# Reading a nanobody interface with Cmr5, one replacement at a time

Target, the CRISPR type III-B protein Cmr5 from Thermofilum: MDLTGNIHRLLLEASRSLKSGVIDPQEFHKLGMVLLSTALLTEDNYFFVLSNTMYTLADALSSFLKVSSMPLSMEYRGKTEALIEEVKSELSHALQEIGEAISSGDKCRALLASSSMLRVSYRVNMLAETLKNVVVVGNQE

Starting binder, a nanobody of 113 residues: EVQLVESGGGVVQPGGSLRLSCVASRIPFRHIAMAWYRQTPGNQRDWLAFIESDQFPLYADSVKGRFTVSRDNAKNTVYLQMNSLRPEDTALYYCRDNAFGYWGQGTLVTVSS

The two are predicted to dock like this:
């Protein structure tokens, strides 16, 4: 299995794991490291863009999970749970699209799919910022 | 298949101590807050303590000074050290992941003379 076939397999595994499990920022950090290594080995800069997207997303998800796991009102708990499910679906789809695009050599398709991950990072960062102002400490009120 | 498994419950005399453990699997444990709750029959689950991903703890007034929460991120484990136990501490004790809302099955603590 060649380099692009291995990356495609890793992206599909991450997509399935995300769809059936929980959001894990470390998985995206790992994908970023693999894509960075690929960029360096192939000297193809679009892998560098994909790597930076994964790192950006990993950081955003880590910050979001920290804040969203603090005590929240039932209203914001519900919004957080709804966003988590949306994010799982969108990221799972984007991972599949990036994997297929890499295997077919379609750089434009890969970069377009990665832009949806950046939009997810913006959305989770925006909710995380809102949540910092509404954290409830002690018994939930 | 996220799993939270509590252990360490049992029967103890008033004034005694117990240490509860909760092992988490298939969850980004190091990134999220964990919490302890307890429940008596016919009542809602009462929050007792939580511990942030950066290990800062917070306690309900009813247990402050008697209970200590801690975590070991290398072992994906959160602990509740319970000292100076009273009969009113008799309950089913649960750990909870505060990001995704999963609960353990609970461990029973009975404080009786």
């Amino acid at each position: 299995m060649d380099l692009t076939g291995n990356i495609h397999r890793l992206l599909l595994e991450a997509s399935r794991s995300l769809k059936s499990g929980v959001i894990d920022p470390q998985e995206f950090h790992k994908l970023g490291m693999v894509l960075l290594s690929t960029a360096l080995l192939t000297e193809d800069n679009y892998f560098f863009v994909l790597s930076n997207t994964m790192y950006t997303l990993a950081d955003a998800l880590s910050s979001f999970l920290k804040v969203s796991s603090m005590p929240l009102s039932m209203e914001y708990r519900g919004k957080t749970e709804a966003l988590i499910e949306e994010v799982k679906s969108e990221l799972s789809h984007a991972l599949q699209e990036i994997g297929e695009a890499i295997s077919s050599g379609d750089k434009c398709r890969a970069l377009l799919a990665s832009s949806s991950m950046l939009r997810v990072s913006y959305r989770v960062n925006m909710l995380a910022e809102t949540l910092k102002n509404v954290v409830v400490v002690g018994n939930q009120e | 298949e996220v799993q939270l498994v509590e252990s360490g419950g049992g029967v103890v005399q008033p004034g005694g101590s117990l240490r509860l453990s909760c092992v988490a699997s298939r969850i980004p444990f190091r990134h999220i807050a964990m919490a302890w709750y307890r429940q008596t029959p016919g009542n809602q689950r009462d929050w007792l303590a939580f511990i942030e991903s950066d290990q800062f703890p917070l306690y309900a007034d009813s247990v402050k000074g008697r209970f200590t929460v801690s975590r070991d991120n290398a072992k994906n484990t959160v602990y509740l050290q319970m000292n100076s136990l009273r009969p009113e501490d008799t309950a089913l004790y649960y750990c909870r992941d505060n990001a995704f809302g999963y609960w353990g099955q609970g461990t029973l603590v009975t404080v009786s003379s």

The site combines a Cmr5 loop, V22 to D24, with helical residues including P25, S62, L65, K66, S69, R77 and I84. A second loop supplies M70 and P71. The nanobody meets this surface mainly through its three binding loops, CDR1, CDR2 and CDR3. Numbering is sequential along each chain and follows no antibody scheme.

All structures and binding outcomes here are computed predictions, not measurements. Each step makes one replacement in the best binder so far, called the template, and is judged against it.

## 1. P28L

P28L sends predicted binding sharply downward. In the template, this CDR1 proline rests against target V22 and D24; with leucine, the binder has no reliable placement. Proline restricts the backbone, so the replacement may cost the loop a shape it needs.

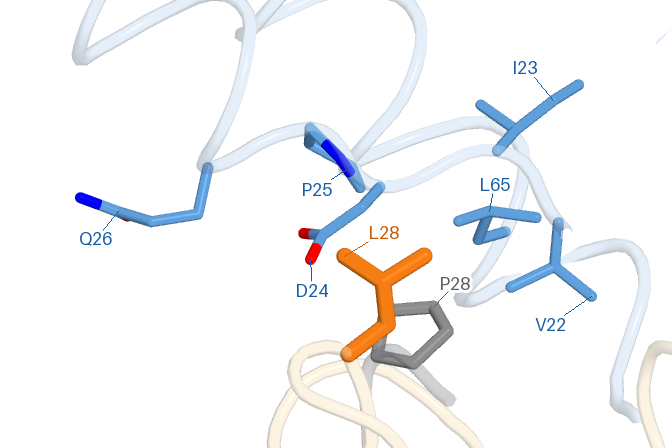
P28L laid onto the template's pose near target V22 to Q26 and L65, with the old side chain gray, the new one orange and target residues blue. Only one of the repeated predictions is pictured each time, with dashes for its possible hydrogen bonds; only those that persist from model to model count as bonds in the text.

## 2. A99V

As a variant of the template, A99V is a weaker predicted binder. A99 in CDR3 only grazes target L65, S69, R77 and I84, and the valine variant cannot be placed with confidence. Light contact need not mean spare room, and a branched side chain may crowd these neighbors.

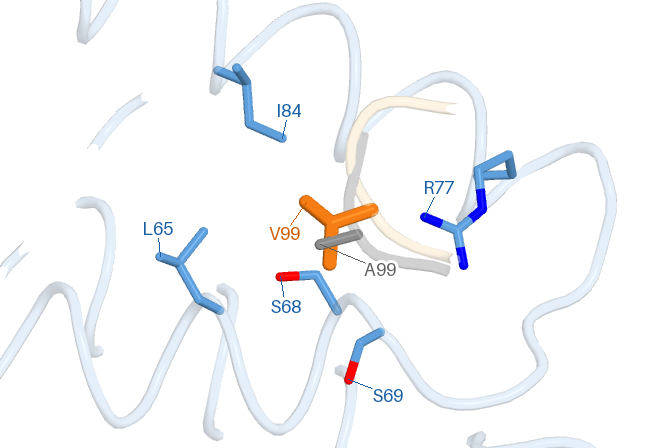
A99V among target L65, S68, S69, R77 and I84.

## 3. A33P

In modelled binding, the A33P variant is severely impaired. A33 in CDR1 lies against target S69 and hydrogen-bonds to it through the backbone, whereas the variant finds no dependable pose. Proline lacks an amide hydrogen and constrains the chain, either of which could disrupt that bond.

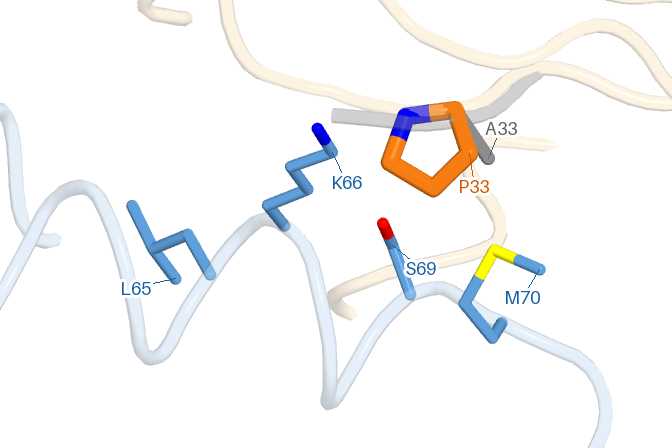
A33P laid onto the template's pose beside target L65, K66, S69 and M70.

## 4. D54Y

Carrying D54Y, the binder is predicted to fall far below the template. D54 in CDR2 forms a salt bridge with target K66, and with tyrosine the binding mode becomes uncertain. Losing the negative charge is a likely cause, though the ring's bulk may contribute.

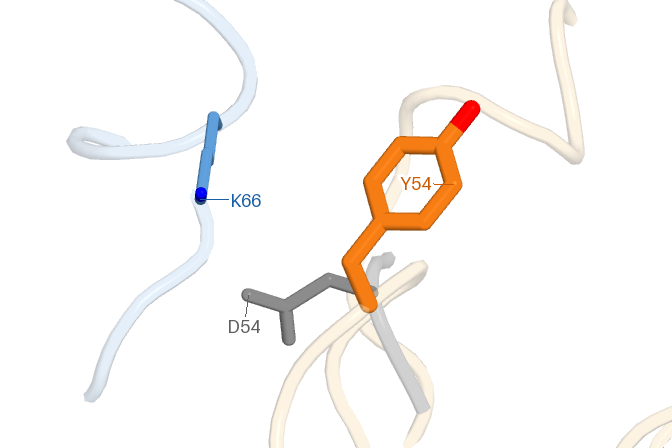
D54Y laid onto the template's pose opposite target K66.

## 5. F100D

For complex formation, the computed consequence of F100D is a large loss. The CDR3 phenylalanine nestles among target V22, I23, L65 and I84, while the variant yields no convincing complex. Aspartate probably covers this hydrophobic patch poorly, and burying its charge would be costly.

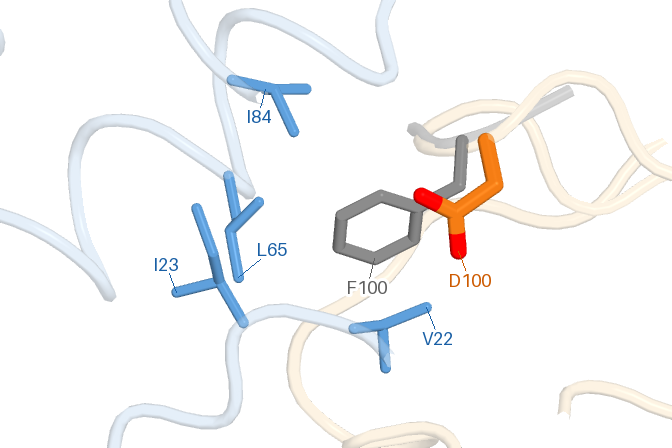
F100D laid onto the template's pose among target V22, I23, L65 and I84.

## 6. A99L

With A99L, the binder is expected to attach much less firmly. Alanine's light contacts with target L65, S69, R77 and I84 again give way to an uncertain pose. Leucine is larger than valine and fares worse, which suggests a size limit.

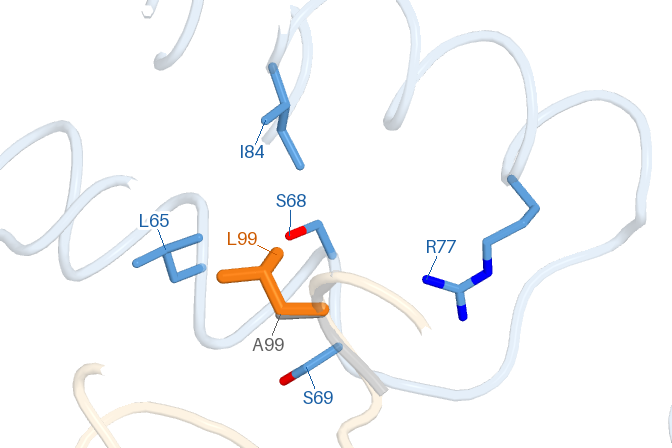
A99L laid onto the template's pose among target L65, S68, S69, R77 and I84.

## 7. H31V

H31V moves predicted binding upward. The CDR1 histidine leans on target P25, hydrogen-bonds to S62 and shares a backbone hydrogen bond with K66. Valine only brushes S62, L65, K66 and S69. Elsewhere, binder I32 gains contact with target S69, and binder L58 leaves target V137.

A design can therefore improve while giving up hydrogen bonds. Perhaps the smaller, nonpolar side chain lets CDR1 settle more comfortably against the helix. H31V joins the template.

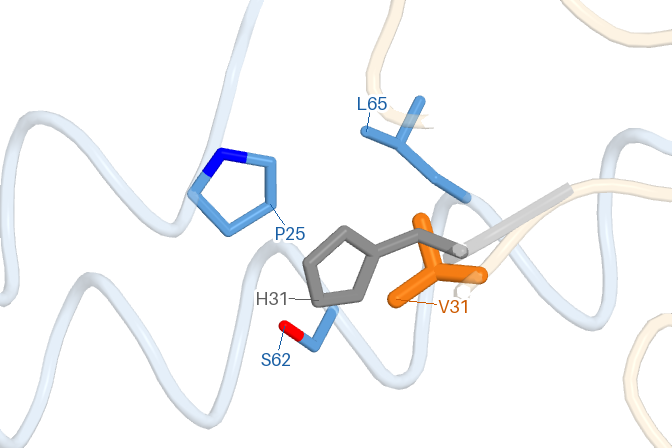
H31V beside target P25, S62 and L65.

## 8. Q55G

Made in the new template, Q55G gives a far weaker predicted binder. Q55 in CDR2 has no persistent contact with the target, yet the variant cannot be placed reliably. Contacts do not explain this; glycine may loosen the loop that presents the neighboring D54.

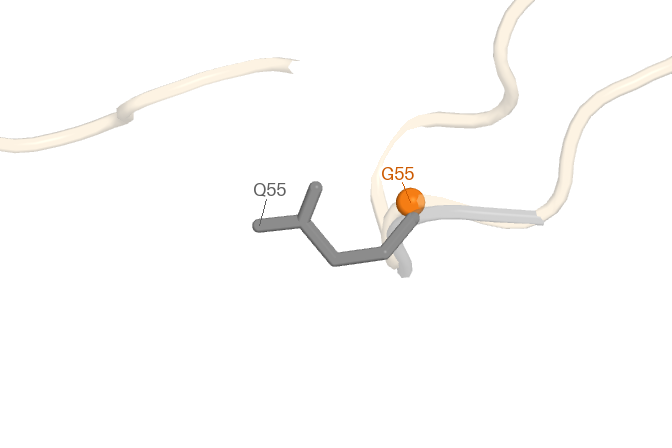
Q55G laid onto the template's pose, with no target residue close enough to draw.

## 9. L58N

In modelled binding, the L58N variant is essentially unchanged. L58 in CDR2 skims target G138, and asparagine makes no lasting contact. Packing also lapses between binder I32 and target L65, and between binder F100 and target I23, without evident cost. The position appears peripheral, and the template keeps leucine.

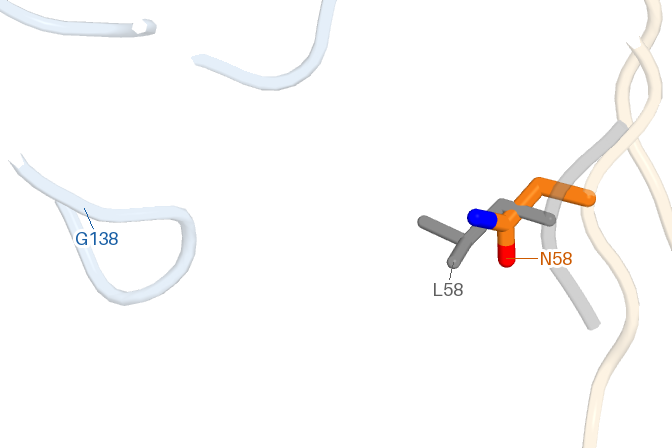
L58N near target G138.

## 10. F100I

Carrying F100I, the binder is greatly impaired in predicted binding. The ring's contacts with target V22, I23, L65 and I84 give way to an unresolved binding mode. Since isoleucine fails as aspartate does, hydrophobicity alone seems insufficient: the patch probably needs phenylalanine's reach and flat shape.

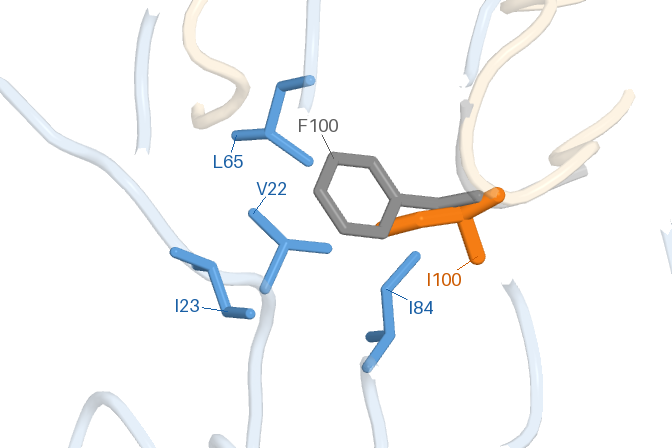
F100I laid onto the template's pose among target V22, I23, L65 and I84.

## 11. P28V

The computed consequence of P28V is a large loss of binding. In the current template, the proline sits against target D24 and P25, while valine leaves no trustworthy pose. Two nonpolar replacements of different sizes now fail here, strengthening the inference that proline's geometry matters.

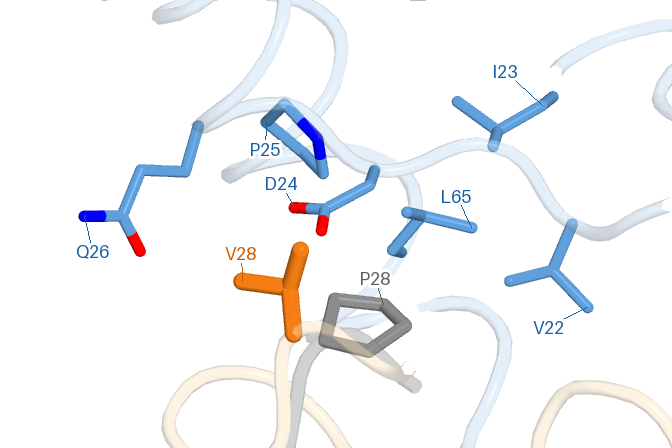
P28V laid onto the template's pose near target V22 to Q26 and L65.

## 12. F50W

With F50W, the binder is expected to hold the target far less firmly. F50 in CDR2 presses against target M70 and P71, and the tryptophan variant has no well-defined placement. Although still aromatic, the larger ring system may not fit against this loop.

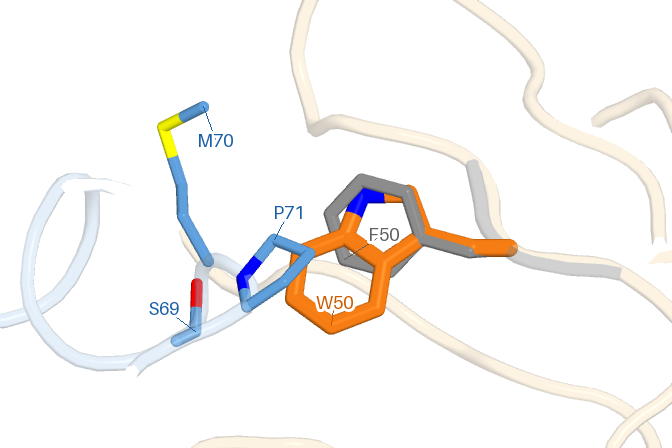
F50W laid onto the template's pose beside target S69, M70 and P71.

## 13. F56N

F56N shifts predicted binding upward. Neither residue at this CDR2 position touches the target steadily. Elsewhere, binder R96 gains a salt bridge with target E141, while binder I32 loses contact with target S69. The benefit appears indirect, perhaps arising from a change in loop conformation. The template now carries H31V and F56N.

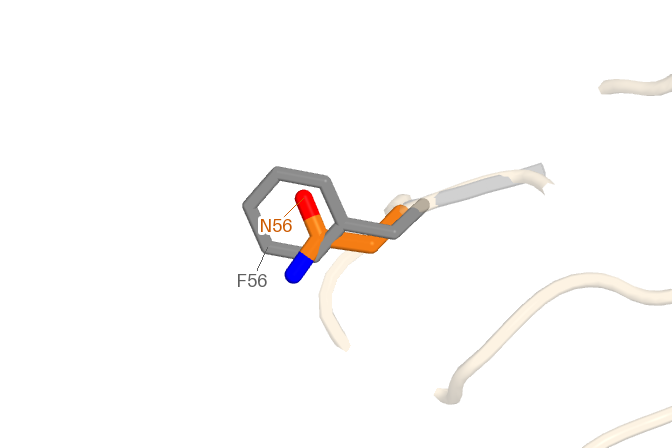
F56N, with no target residue close enough to draw.

## 14. I27F

As a variant of this template, I27F is a weaker predicted binder. Both side chains at this CDR1 position merely graze target V22. Binder V2 and I32 gain contacts with target V22 and S69 respectively, but binder P28 loses target P25. The larger ring may shift CDR1 in a way that the added contacts cannot repay.

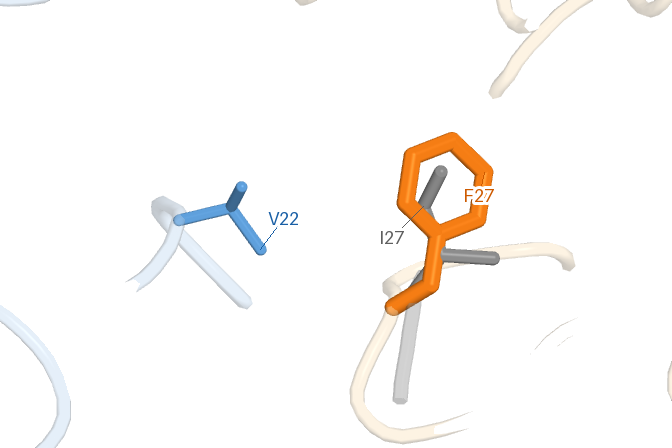
I27F near target V22.

## 15. R96Q

In modelled binding, the R96Q variant is badly impaired. R96 in CDR3 pairs with target E141, whereas neutral glutamine makes no stable contact. The lost salt bridge is one possible cause, but arginine could also help support the binder's own loops.

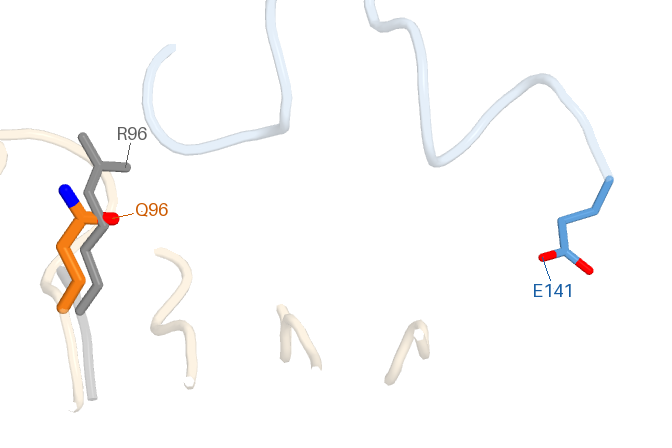
R96Q opposite target E141.

## 16. E52D

Carrying E52D, the binder improves on the template in predicted binding. Both acidic side chains lie against target M70, so the shorter one may simply fit CDR2 to this surface better. Binder V2 also gains contact with target V22.

The salt bridge from binder R96 to target E141 disappears despite the improvement, so that pairing is unlikely to explain step 15 by itself. E52D joins the template.

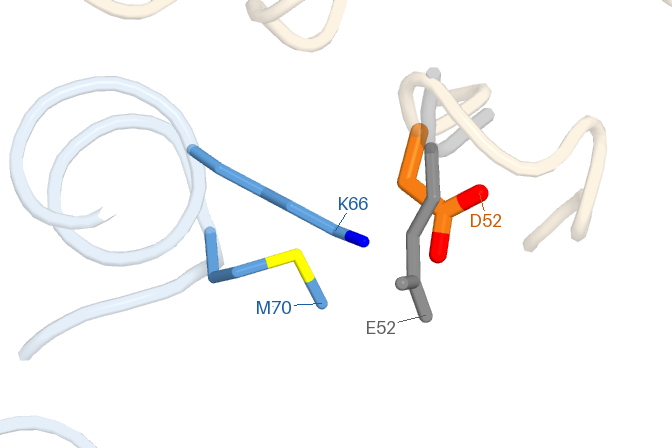
E52D beside target K66 and M70.

## 17. F50E

For complex formation, F50E brings a large computed loss. Phenylalanine covers target M70 and P71, while glutamate leaves the pose undetermined. A charge is a poor partner for these nonpolar residues, and together with F50W this suggests that both size and chemistry matter.

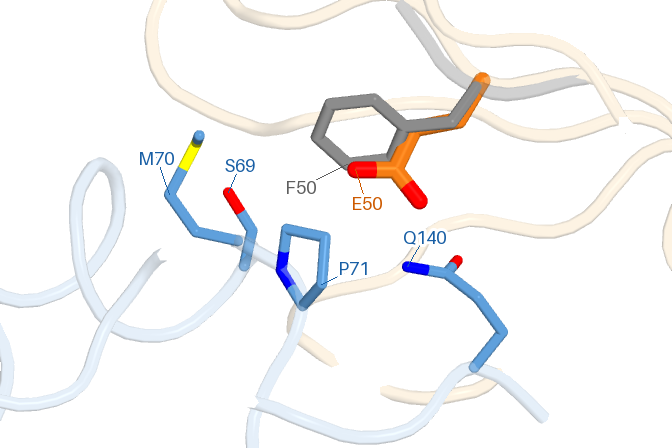
F50E laid onto the template's pose beside target S69, M70, P71 and Q140.

## What Cmr5 wants from a binder

The best design in the series carries H31V, F56N and E52D, and its predicted binding is far better than that of the starting design.

Final sequence: EVQLVESGGGVVQPGGSLRLSCVASRIPFRVIAMAWYRQTPGNQRDWLAFIDSDQNPLYADSVKGRFTVSRDNAKNTVYLQMNSLRPEDTALYYCRDNAFGYWGQGTLVTVSS

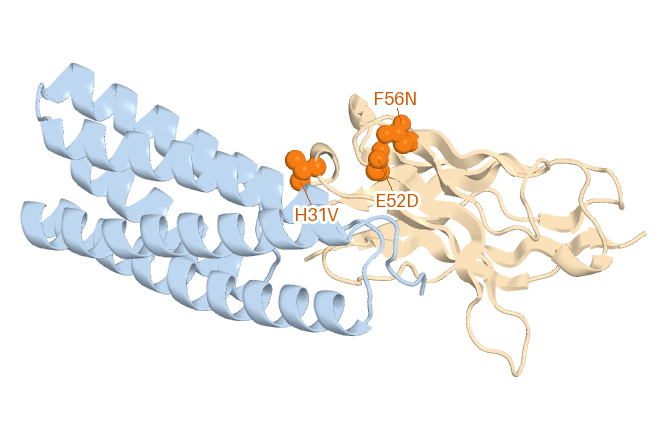
The final complex, with the target pale blue, the binder pale orange and the side chains changed by H31V, E52D and F56N as orange spheres.

The predictions favor two phenylalanines on the binder: F100 on the target's V22, I23, L65 and I84 patch, and F50 against M70 and P71. In the confidently modelled final complex, binder P28 rests on target D24 and P25, a compact V31 meets target L65, and binder V2 and Y102 both touch target V22.

Polar contacts complete the interface. Binder A33 and N98 hydrogen-bond to target S69, and an acidic D54 pairs with target K66. The predictions also prefer aspartate to glutamate at binder position 52, and favor Q55, N56 and R96, although the final contacts do not explain those three.

They disfavor extra bulk at binder positions 27, 50 and 99, negative charge in place of either key phenylalanine, and isoleucine at 100. They also argue against changing backbone freedom by removing proline at 28, adding it at 33 or placing glycine at 55.